# Tuning a nanobody against sarcosine oxidase subunit gamma

A lysine projects from a β-strand of sarcosine oxidase subunit gamma, from Alphaproteobacteria, placing a positive charge beside a stretch of leucines and polar loops. That surface was the target for a 125-residue nanobody, which a script mutated one variant at a time. All structures and binding outcomes here were predicted by computer, with a model judging each interface, and none was measured.

Target sequence: MFKLIPQMPLGGVSKSWAGLNIAEVFSGELVSVAFDDDNSKKLNTRFKKKYGVVPPGPNTFVSIQGGSAFWSGQNQLMLLLDGENINADKDVAIKLDGLAYTSLQSDSWASLTVGGERVYDVLERFTALDLRQPRDGFAARSSAHHMAVFILKLSKTKFHLLTPRSSAQSFYDALCHTADNVI

Starting nanobody: EVQLQASGGGFVQPGGSLRLSCAASGYTLSVSAMGWFRQAPGKEREFVSAISSSSSPRTYYADSVKGRFTISRDNSKNTVYLQMNSLRAEDTATYYCAPPRVAWFDTDPEVYDYWGQGTQVTVSS

Predicted structure:
Amino acid sequence: MFKLIPQMPLGGVSKSWAGLNIAEVFSGELVSVAFDDDNSKKLNTRFKKKYGVVPPGPNTFVSIQGGSAFWSGQNQLMLLLDGENINADKDVAIKLDGLAYTSLQSDSWASLTVGGERVYDVLERFTALDLRQPRDGFAARSSAHHMAVFILKLSKTKFHLLTPRSSAQSFYDALCHTADNVI
Amino acid sequence: EVQLQASGGGFVQPGGSLRLSCAASGYTLSVSAMGWFRQAPGKEREFVSAISSSSSPRTYYADSVKGRFTISRDNSKNTVYLQMNSLRAEDTATYYCAPPRVAWFDTDPEVYDYWGQGTQVTVSS
């Protein structure tokens, strides 16, 4: 029986406005996956066998067995995996039959959700990306206020943002400031 | 397309018990978190319970069902269960199961996918 709560990078911050919520979430294990071009076809086949779908292409994320995967660059993926497992990167490497280099990234990023009926009013002023037109399953690497971010569109009104832990407080503050100005 | 199928609903008197099952074909439940939601007529779908994918799974419950409902999984049968005890009239709803699209539980049904048909639970006095 667990008595411990994992410490999130920002301590579990949350703030609400009319029609908008911004909150830090505990995102499970984040694993980077990188592979050589020579392995890309074998990796696609093995990934489908072990995770149930082909890896995501550019600007997409997909539900996989055990979580989700998003495209993070040429021959690079990020996996968000359910559970707490300090060996998640090693387990992914084994599942992928040594075709990929893996690294545990869970402590390097902060995860925020941004959602509500006013979400686009805020995000349109925060980033230059057009977030209304893409379907669910859109993922993009971007910057906002000179800070890196991965943006995942979870639904019509809800997004998951990943930003480096080292700048997460500044990122959260900037996002909240944007919401203060718009709402 | 993958859809999860909930079953085991029915009519029961207040104070009674039911066990719901969630199964899928073409989808391995042992590697996915699973959520149970319910929807009464005229109301929004609301969170009931969730279970993580680990071998020592974490369980989560809405306050309204905590202590009365128990979520569990049997990976050998590729099935997730919701044991509902001490049922009340307000538990009457269609119950649905679905995996989240992310690695954590969320009470927002919009972050879940592969919704299938629900199963009706009716608690009548």

Residues are numbered sequentially along each chain, without an antibody numbering scheme. In the starting model, the nanobody's first binding loop, CDR1, lay against target Gln65, while CDR2 met target Asp82 and Glu84. CDR3 covered target Val25, Leu80, Leu81 and Leu154 and formed salt bridges with that lysine, Lys158.

## W104H

W104H left predicted affinity about the same. In CDR3, the tryptophan had rested against target Val25, Ser27, Thr113 and His160, whereas the smaller histidine reached only Val25. New hydrogen bonds elsewhere, to target Gln65, Ser68 and Ser63, may have offset the lost packing. The starting design was kept.

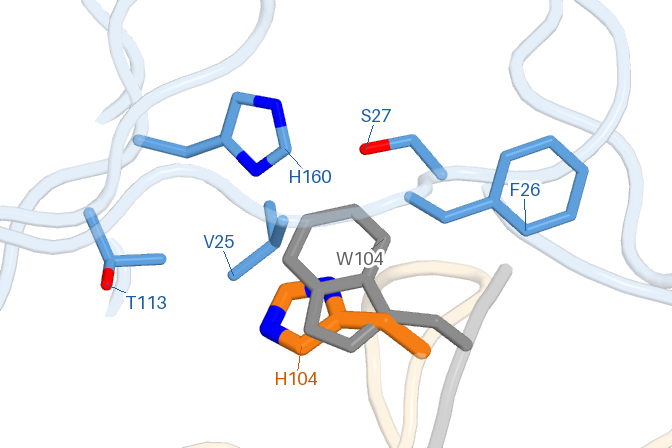
W104H beside target Val25, Ser27, Thr113 and His160, with the old side chain in gray, the new one in orange and target residues in blue. Each close-up shows one of several predicted models, with close polar atoms joined by dashes; the text follows the consensus of the predictions, so the two can differ.

## V31L/A103P

Predicted affinity decreased sharply with V31L/A103P. Binder Val31 had touched target Gln65, and binder Ala103 had sat against target Leu80, Leu81 and Asp82, but the variant could not be placed reliably. Proline restricts the backbone and removes its amide hydrogen, which may have distorted CDR3, although the bulkier leucine in CDR1 could also have contributed.

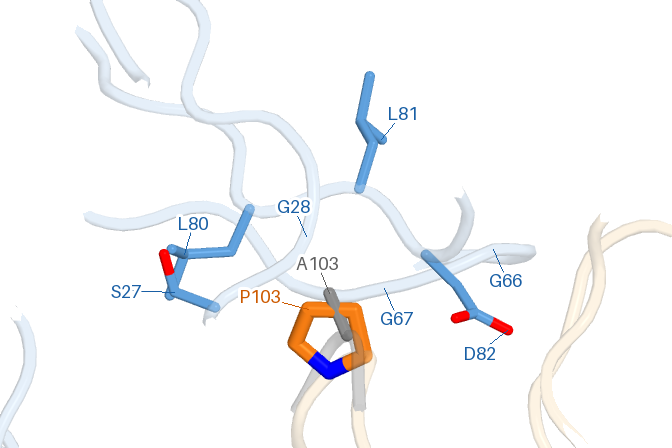
A103P with target Gly28, Leu80, Leu81 and Asp82.

## T28D

T28D, in CDR1, was predicted to improve binding. Aspartate gave up threonine's side-chain hydrogen bond to target Gln65 but preserved the backbone one. Meanwhile, the backbone of binder Gly26 also bonded to Gln65, and binder Arg58 settled against target Phe26. The benefit may therefore have come from how the loops sat, since the new charge found no partner. This became the best design so far.

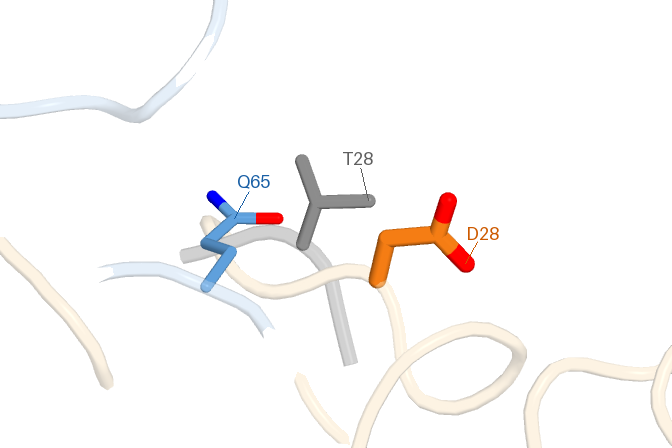
T28D next to target Gln65.

## D28S/R101L

With D28S/R101L, predicted affinity was much lower. Binder Asp28 had bonded through its backbone to target Gln65, and Arg101 in CDR3 had donated a hydrogen bond to the backbone of target Leu154. No convincing complex emerged afterward. A leucine side chain cannot supply that bond, a plausible cost that could not be separated from the serine's effect.

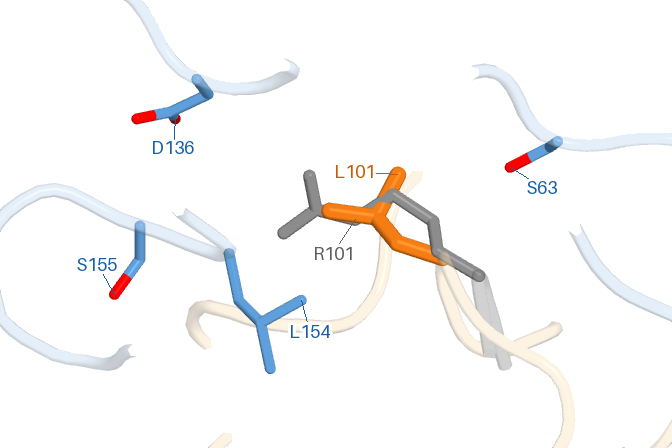
R101L with target Ser63, Asp136, Leu154 and Ser155.

## R101Y/D106E

The CDR3 pair R101Y/D106E was predicted to impair binding. Tyrosine leaned on target Phe61 in place of arginine's hydrogen bond to target Leu154. Glutamate maintained the salt bridge from position 106 to target Lys158 and added packing, but binder Asp108 lost its own bridge to that lysine. The new packing perhaps failed to repay the lost polar contacts.

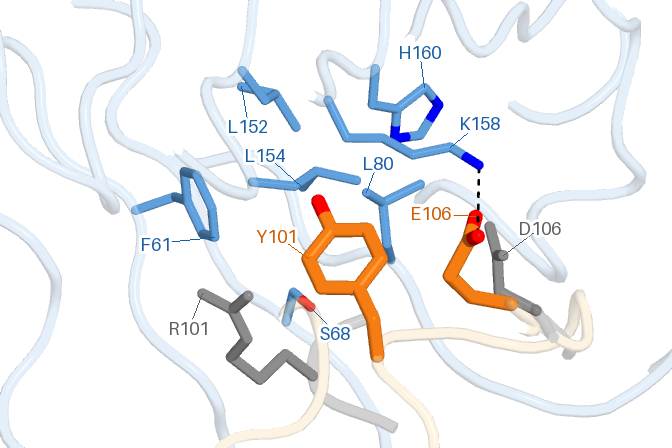
R101Y/D106E among target Phe61, Leu154 and Lys158.

## S53N/A103D

S53N/A103D was predicted to be very harmful. Ser53 in CDR2 had hydrogen-bonded to target Asp82, which binder Ala103 also touched, and the variant had no dependable bound arrangement. Aspartate at 103 would bring a negative charge close to that acid and to target Leu80 and Leu81, probably a poor match. Asparagine may also have disturbed the serine's bonds.

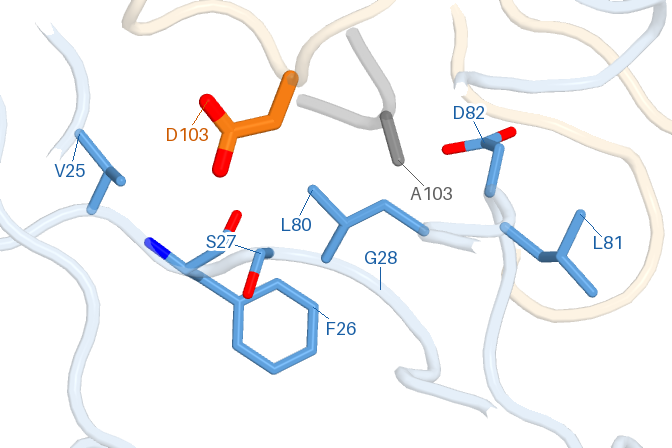
A103D, laid onto the earlier design's pose, near target Leu80, Leu81 and Asp82.

## A103I/D106Y

Predicted affinity decreased with A103I/D106Y. Although more hydrophobic than alanine, isoleucine lost touch with target Leu80 and Leu81 and met only Asp82, suggesting that its branched shape fit poorly. Tyrosine gave up the salt bridge to target Lys158 and found no lasting replacement. Binder Phe105 gained packing against target Thr113 and Leu154, but the T28D design remained the best so far.

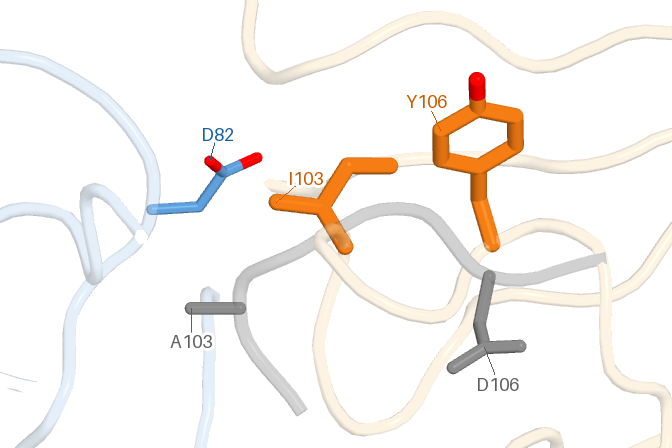
A103I/D106Y with target Asp82, the old binder laid onto the new pose.

## V31I/V111L

Predicted affinity increased with V31I/V111L. Both positions retained their partners, with Ile31 in CDR1 against target Gln65 and Leu111 in CDR3 against target Leu154. Binder Arg101 also came to rest on target Ser63. Each mutation added one carbon without changing polarity, so either might have filled its space more snugly. Both were carried forward.

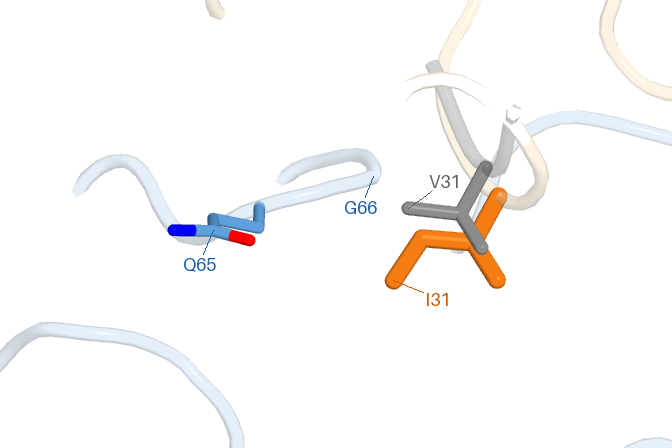
V31I beside target Gln65 and Gly66.

## S52T

S52T, in CDR2, was predicted to be harmful. Serine and threonine alike only grazed target Asp82, but their surroundings changed. Binder Ser53 traded a hydrogen bond to Asp82 for packing, and binder Arg58 left target Phe26. The extra methyl group may have nudged the loop, at a cost that new contacts with target Gly83 and Glu84 did not cover.

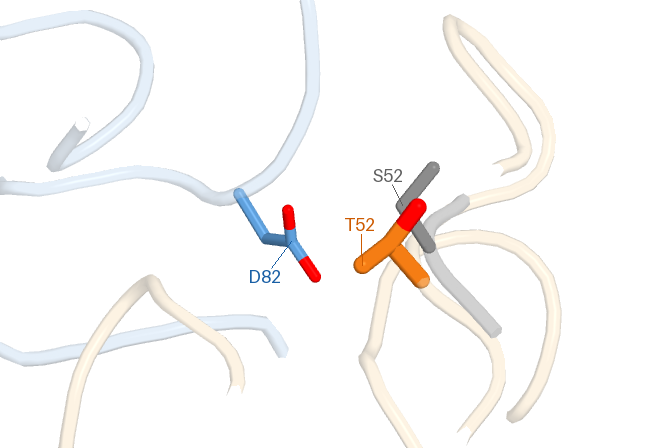
S52T near target Asp82.

## A33H/L111R

A33H/L111R brought a large decrease in predicted affinity. The backbone of Ala33 in CDR1 had bonded to target Asp82, while binder Leu111 had lain against target Leu154. The model could not settle on a placement for this variant. Histidine may have crowded a small space, or arginine's charge may have been unwelcome at a hydrophobic contact.

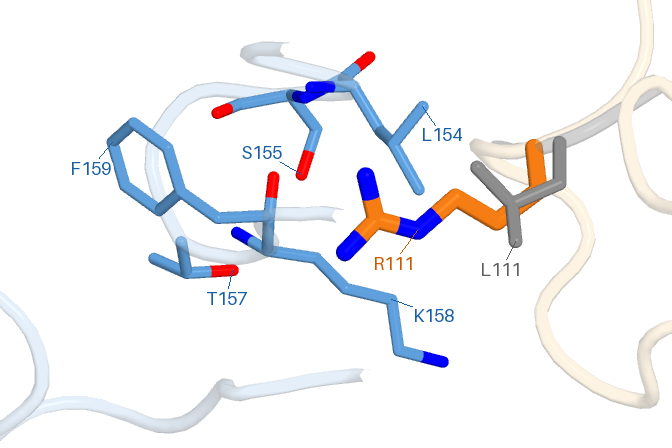
L111R, laid onto the earlier design's pose, with target Leu154, Ser155 and Lys158.

## D106E/D113A

D106E/D113A, both in CDR3, was predicted to be helpful. The longer glutamate preserved the salt bridge to target Lys158, while alanine removed an acid that had merely brushed target Ser63. Binder Glu110 gained packing against target Ser155, and binder Ala33 lost its bond to target Asp82. These modest changes did not clearly explain the gain, and neither mutation was tested alone. Both joined the best design so far.

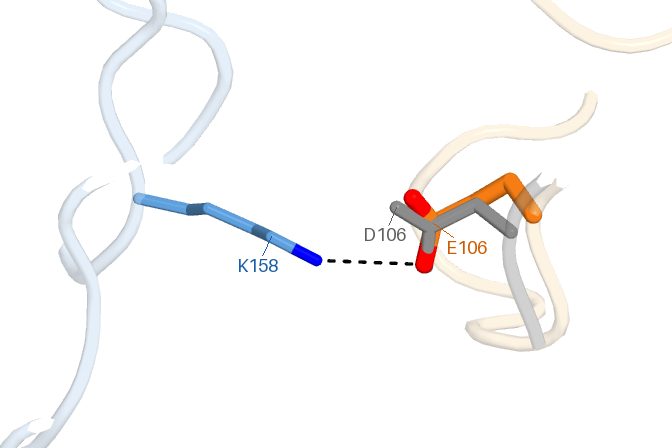
D106E alongside target Lys158.

## A103Y

A103Y was predicted to impair binding severely. Alanine had nestled against target Leu80 and Leu81, its backbone bonded to that of target Gly28. Tyrosine instead reached target Val25, Ser27 and Thr113 and hydrogen-bonded to Lys158. The nanobody shifted, and its Trp104 lost Val25 and Ser27. Apparently the ring was too large for alanine's niche and took over part of its neighbor's.

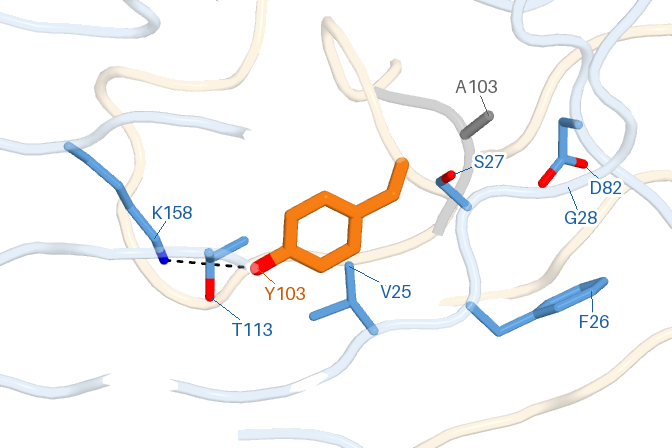
A103Y among target Val25, Ser27, Gly28, Thr113 and Lys158.

## Y27H/E106K

Predicted affinity was far lower for Y27H/E106K. Tyr27 in CDR1 had rested on target Gln65 and binder Glu106 had paired with target Lys158, but the variant yielded no trustworthy complex. Repulsion between the new lysine and Lys158 is a likely factor, though the smaller ring at 27 may share the blame.

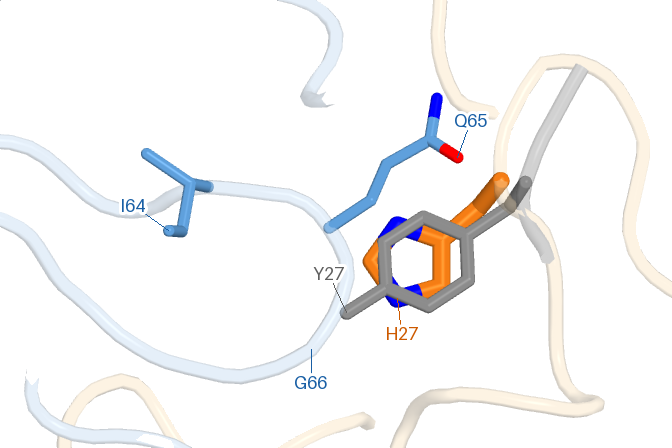
Y27H with target Ile64, Gln65 and Gly66.

## S54G

S54G was predicted to be harmless, with no clear gain either. The CDR2 serine had hydrogen-bonded to the backbone of target Glu84, whereas glycine made no persistent contact. That bond therefore seemed dispensable, although the best design so far kept its serine.

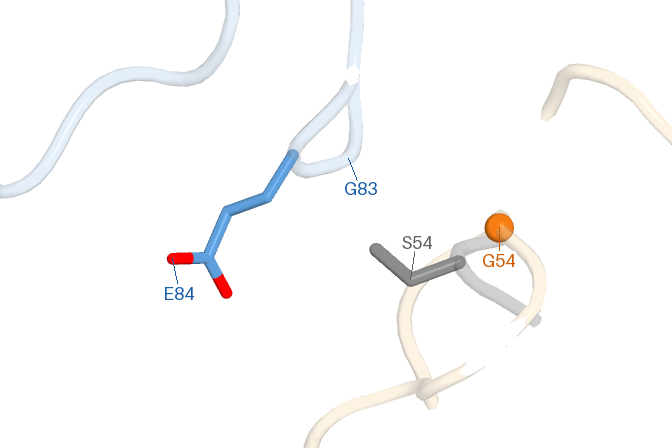
S54G beside target Gly83 and Glu84.

## I31E/W104L

I31E/W104L lowered predicted affinity. Glutamate exchanged isoleucine's packing against target Gln65 and Gly66 for a salt bridge with target Lys95. Leucine at 104 still met target Ser27 and His160, but lacked tryptophan's reach to Val25, Thr113 and Leu154. Lost packing at either position could have mattered, though histidine's earlier tolerance at 104 cautions against blaming size alone.

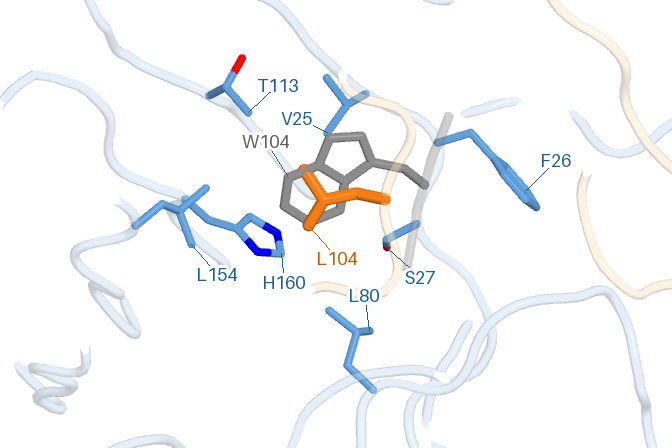
W104L with target Val25, Ser27, Thr113, Leu154 and His160.

## D28L/S54K

For D28L/S54K, predicted affinity decreased steeply. Leucine at 28 lost the backbone bond to target Gln65, and lysine at 54 lost serine's bond to target Glu84. Farther away, binder Ala103 parted from target Gly28 and Leu81. Because glycine had shed the Glu84 bond without penalty, the CDR1 loss or the wider disturbance seems the likelier cause.

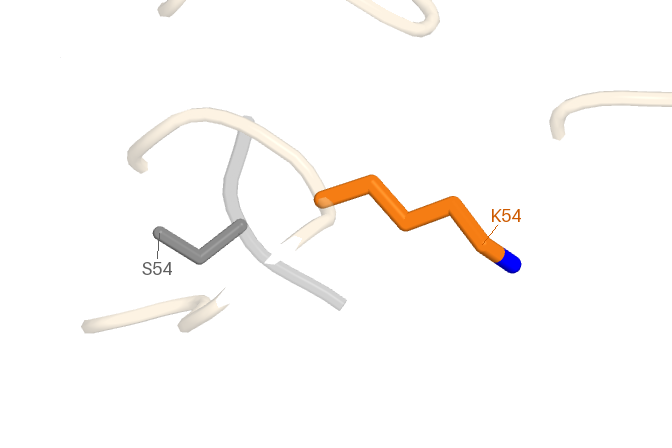
S54K, with the old binder laid onto the new pose and no target residue close enough to draw.

## I31T/D108N

I31T/D108N was predicted to be strongly harmful. Threonine only skimmed target Gly66 and Lys95, where isoleucine had packed against Gln65 and Gly66. Asparagine removed a CDR3 charge that had been in marginal contact with target Lys158. Hydrogen bonds from CDR2 to target Asp82 and Glu84 were also lost, suggesting that the effects spread beyond the mutated loops. Neither mutation was kept.

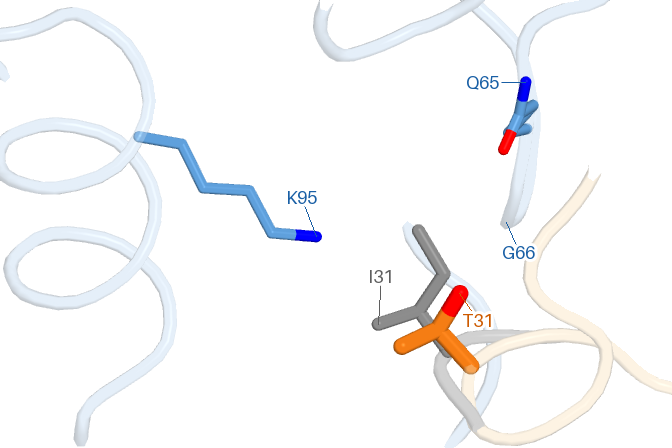
I31T near target Gln65, Gly66 and Lys95.

## The final design

The best design overall carried T28D/V31I/D106E/V111L/D113A. Its predicted affinity was much higher than that of the starting nanobody, and its interface was modelled with confidence.

Final sequence: EVQLQASGGGFVQPGGSLRLSCAASGYDLSISAMGWFRQAPGKEREFVSAISSSSSPRTYYADSVKGRFTISRDNSKNTVYLQMNSLRAEDTATYYCAPPRVAWFETDPELYAYWGQGTQVTVSS

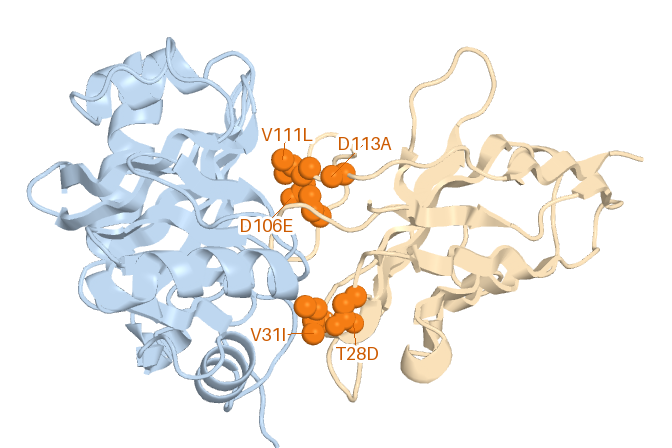
The whole final complex, with the target in pale blue, the binder in pale orange and side chains that differ from the start as orange spheres.

## What this target wants from a binder

The predictions favor a CDR3 with a small alanine at 103, fitted against target Leu80 and Leu81 and bonded through its backbone to target Gly28. They also favor an acid at 106 for target Lys158, with arginine at 101 and an aliphatic residue such as leucine at 111 around target Leu154. Tryptophan at 104 gave the broadest packing on the neighboring surface, although histidine did about as well in the starting design.

In CDR1, the preferred arrangement surrounds target Gln65 with packing from Tyr27 and Ile31 and backbone bonds from Gly26 and Asp28. In CDR2, it has Ser53 bonding to target Asp82 and Arg58 pairing with target Glu84, while position 54 can do without its side chain.

The clearest things to avoid are a large ring at binder position 103 and threonine at 52, each predicted to be harmful alone. Paired mutations add less certain warnings against other replacements at 103, polar residues at 31, positive charge at 106 or 111, and the loss of binder Arg101.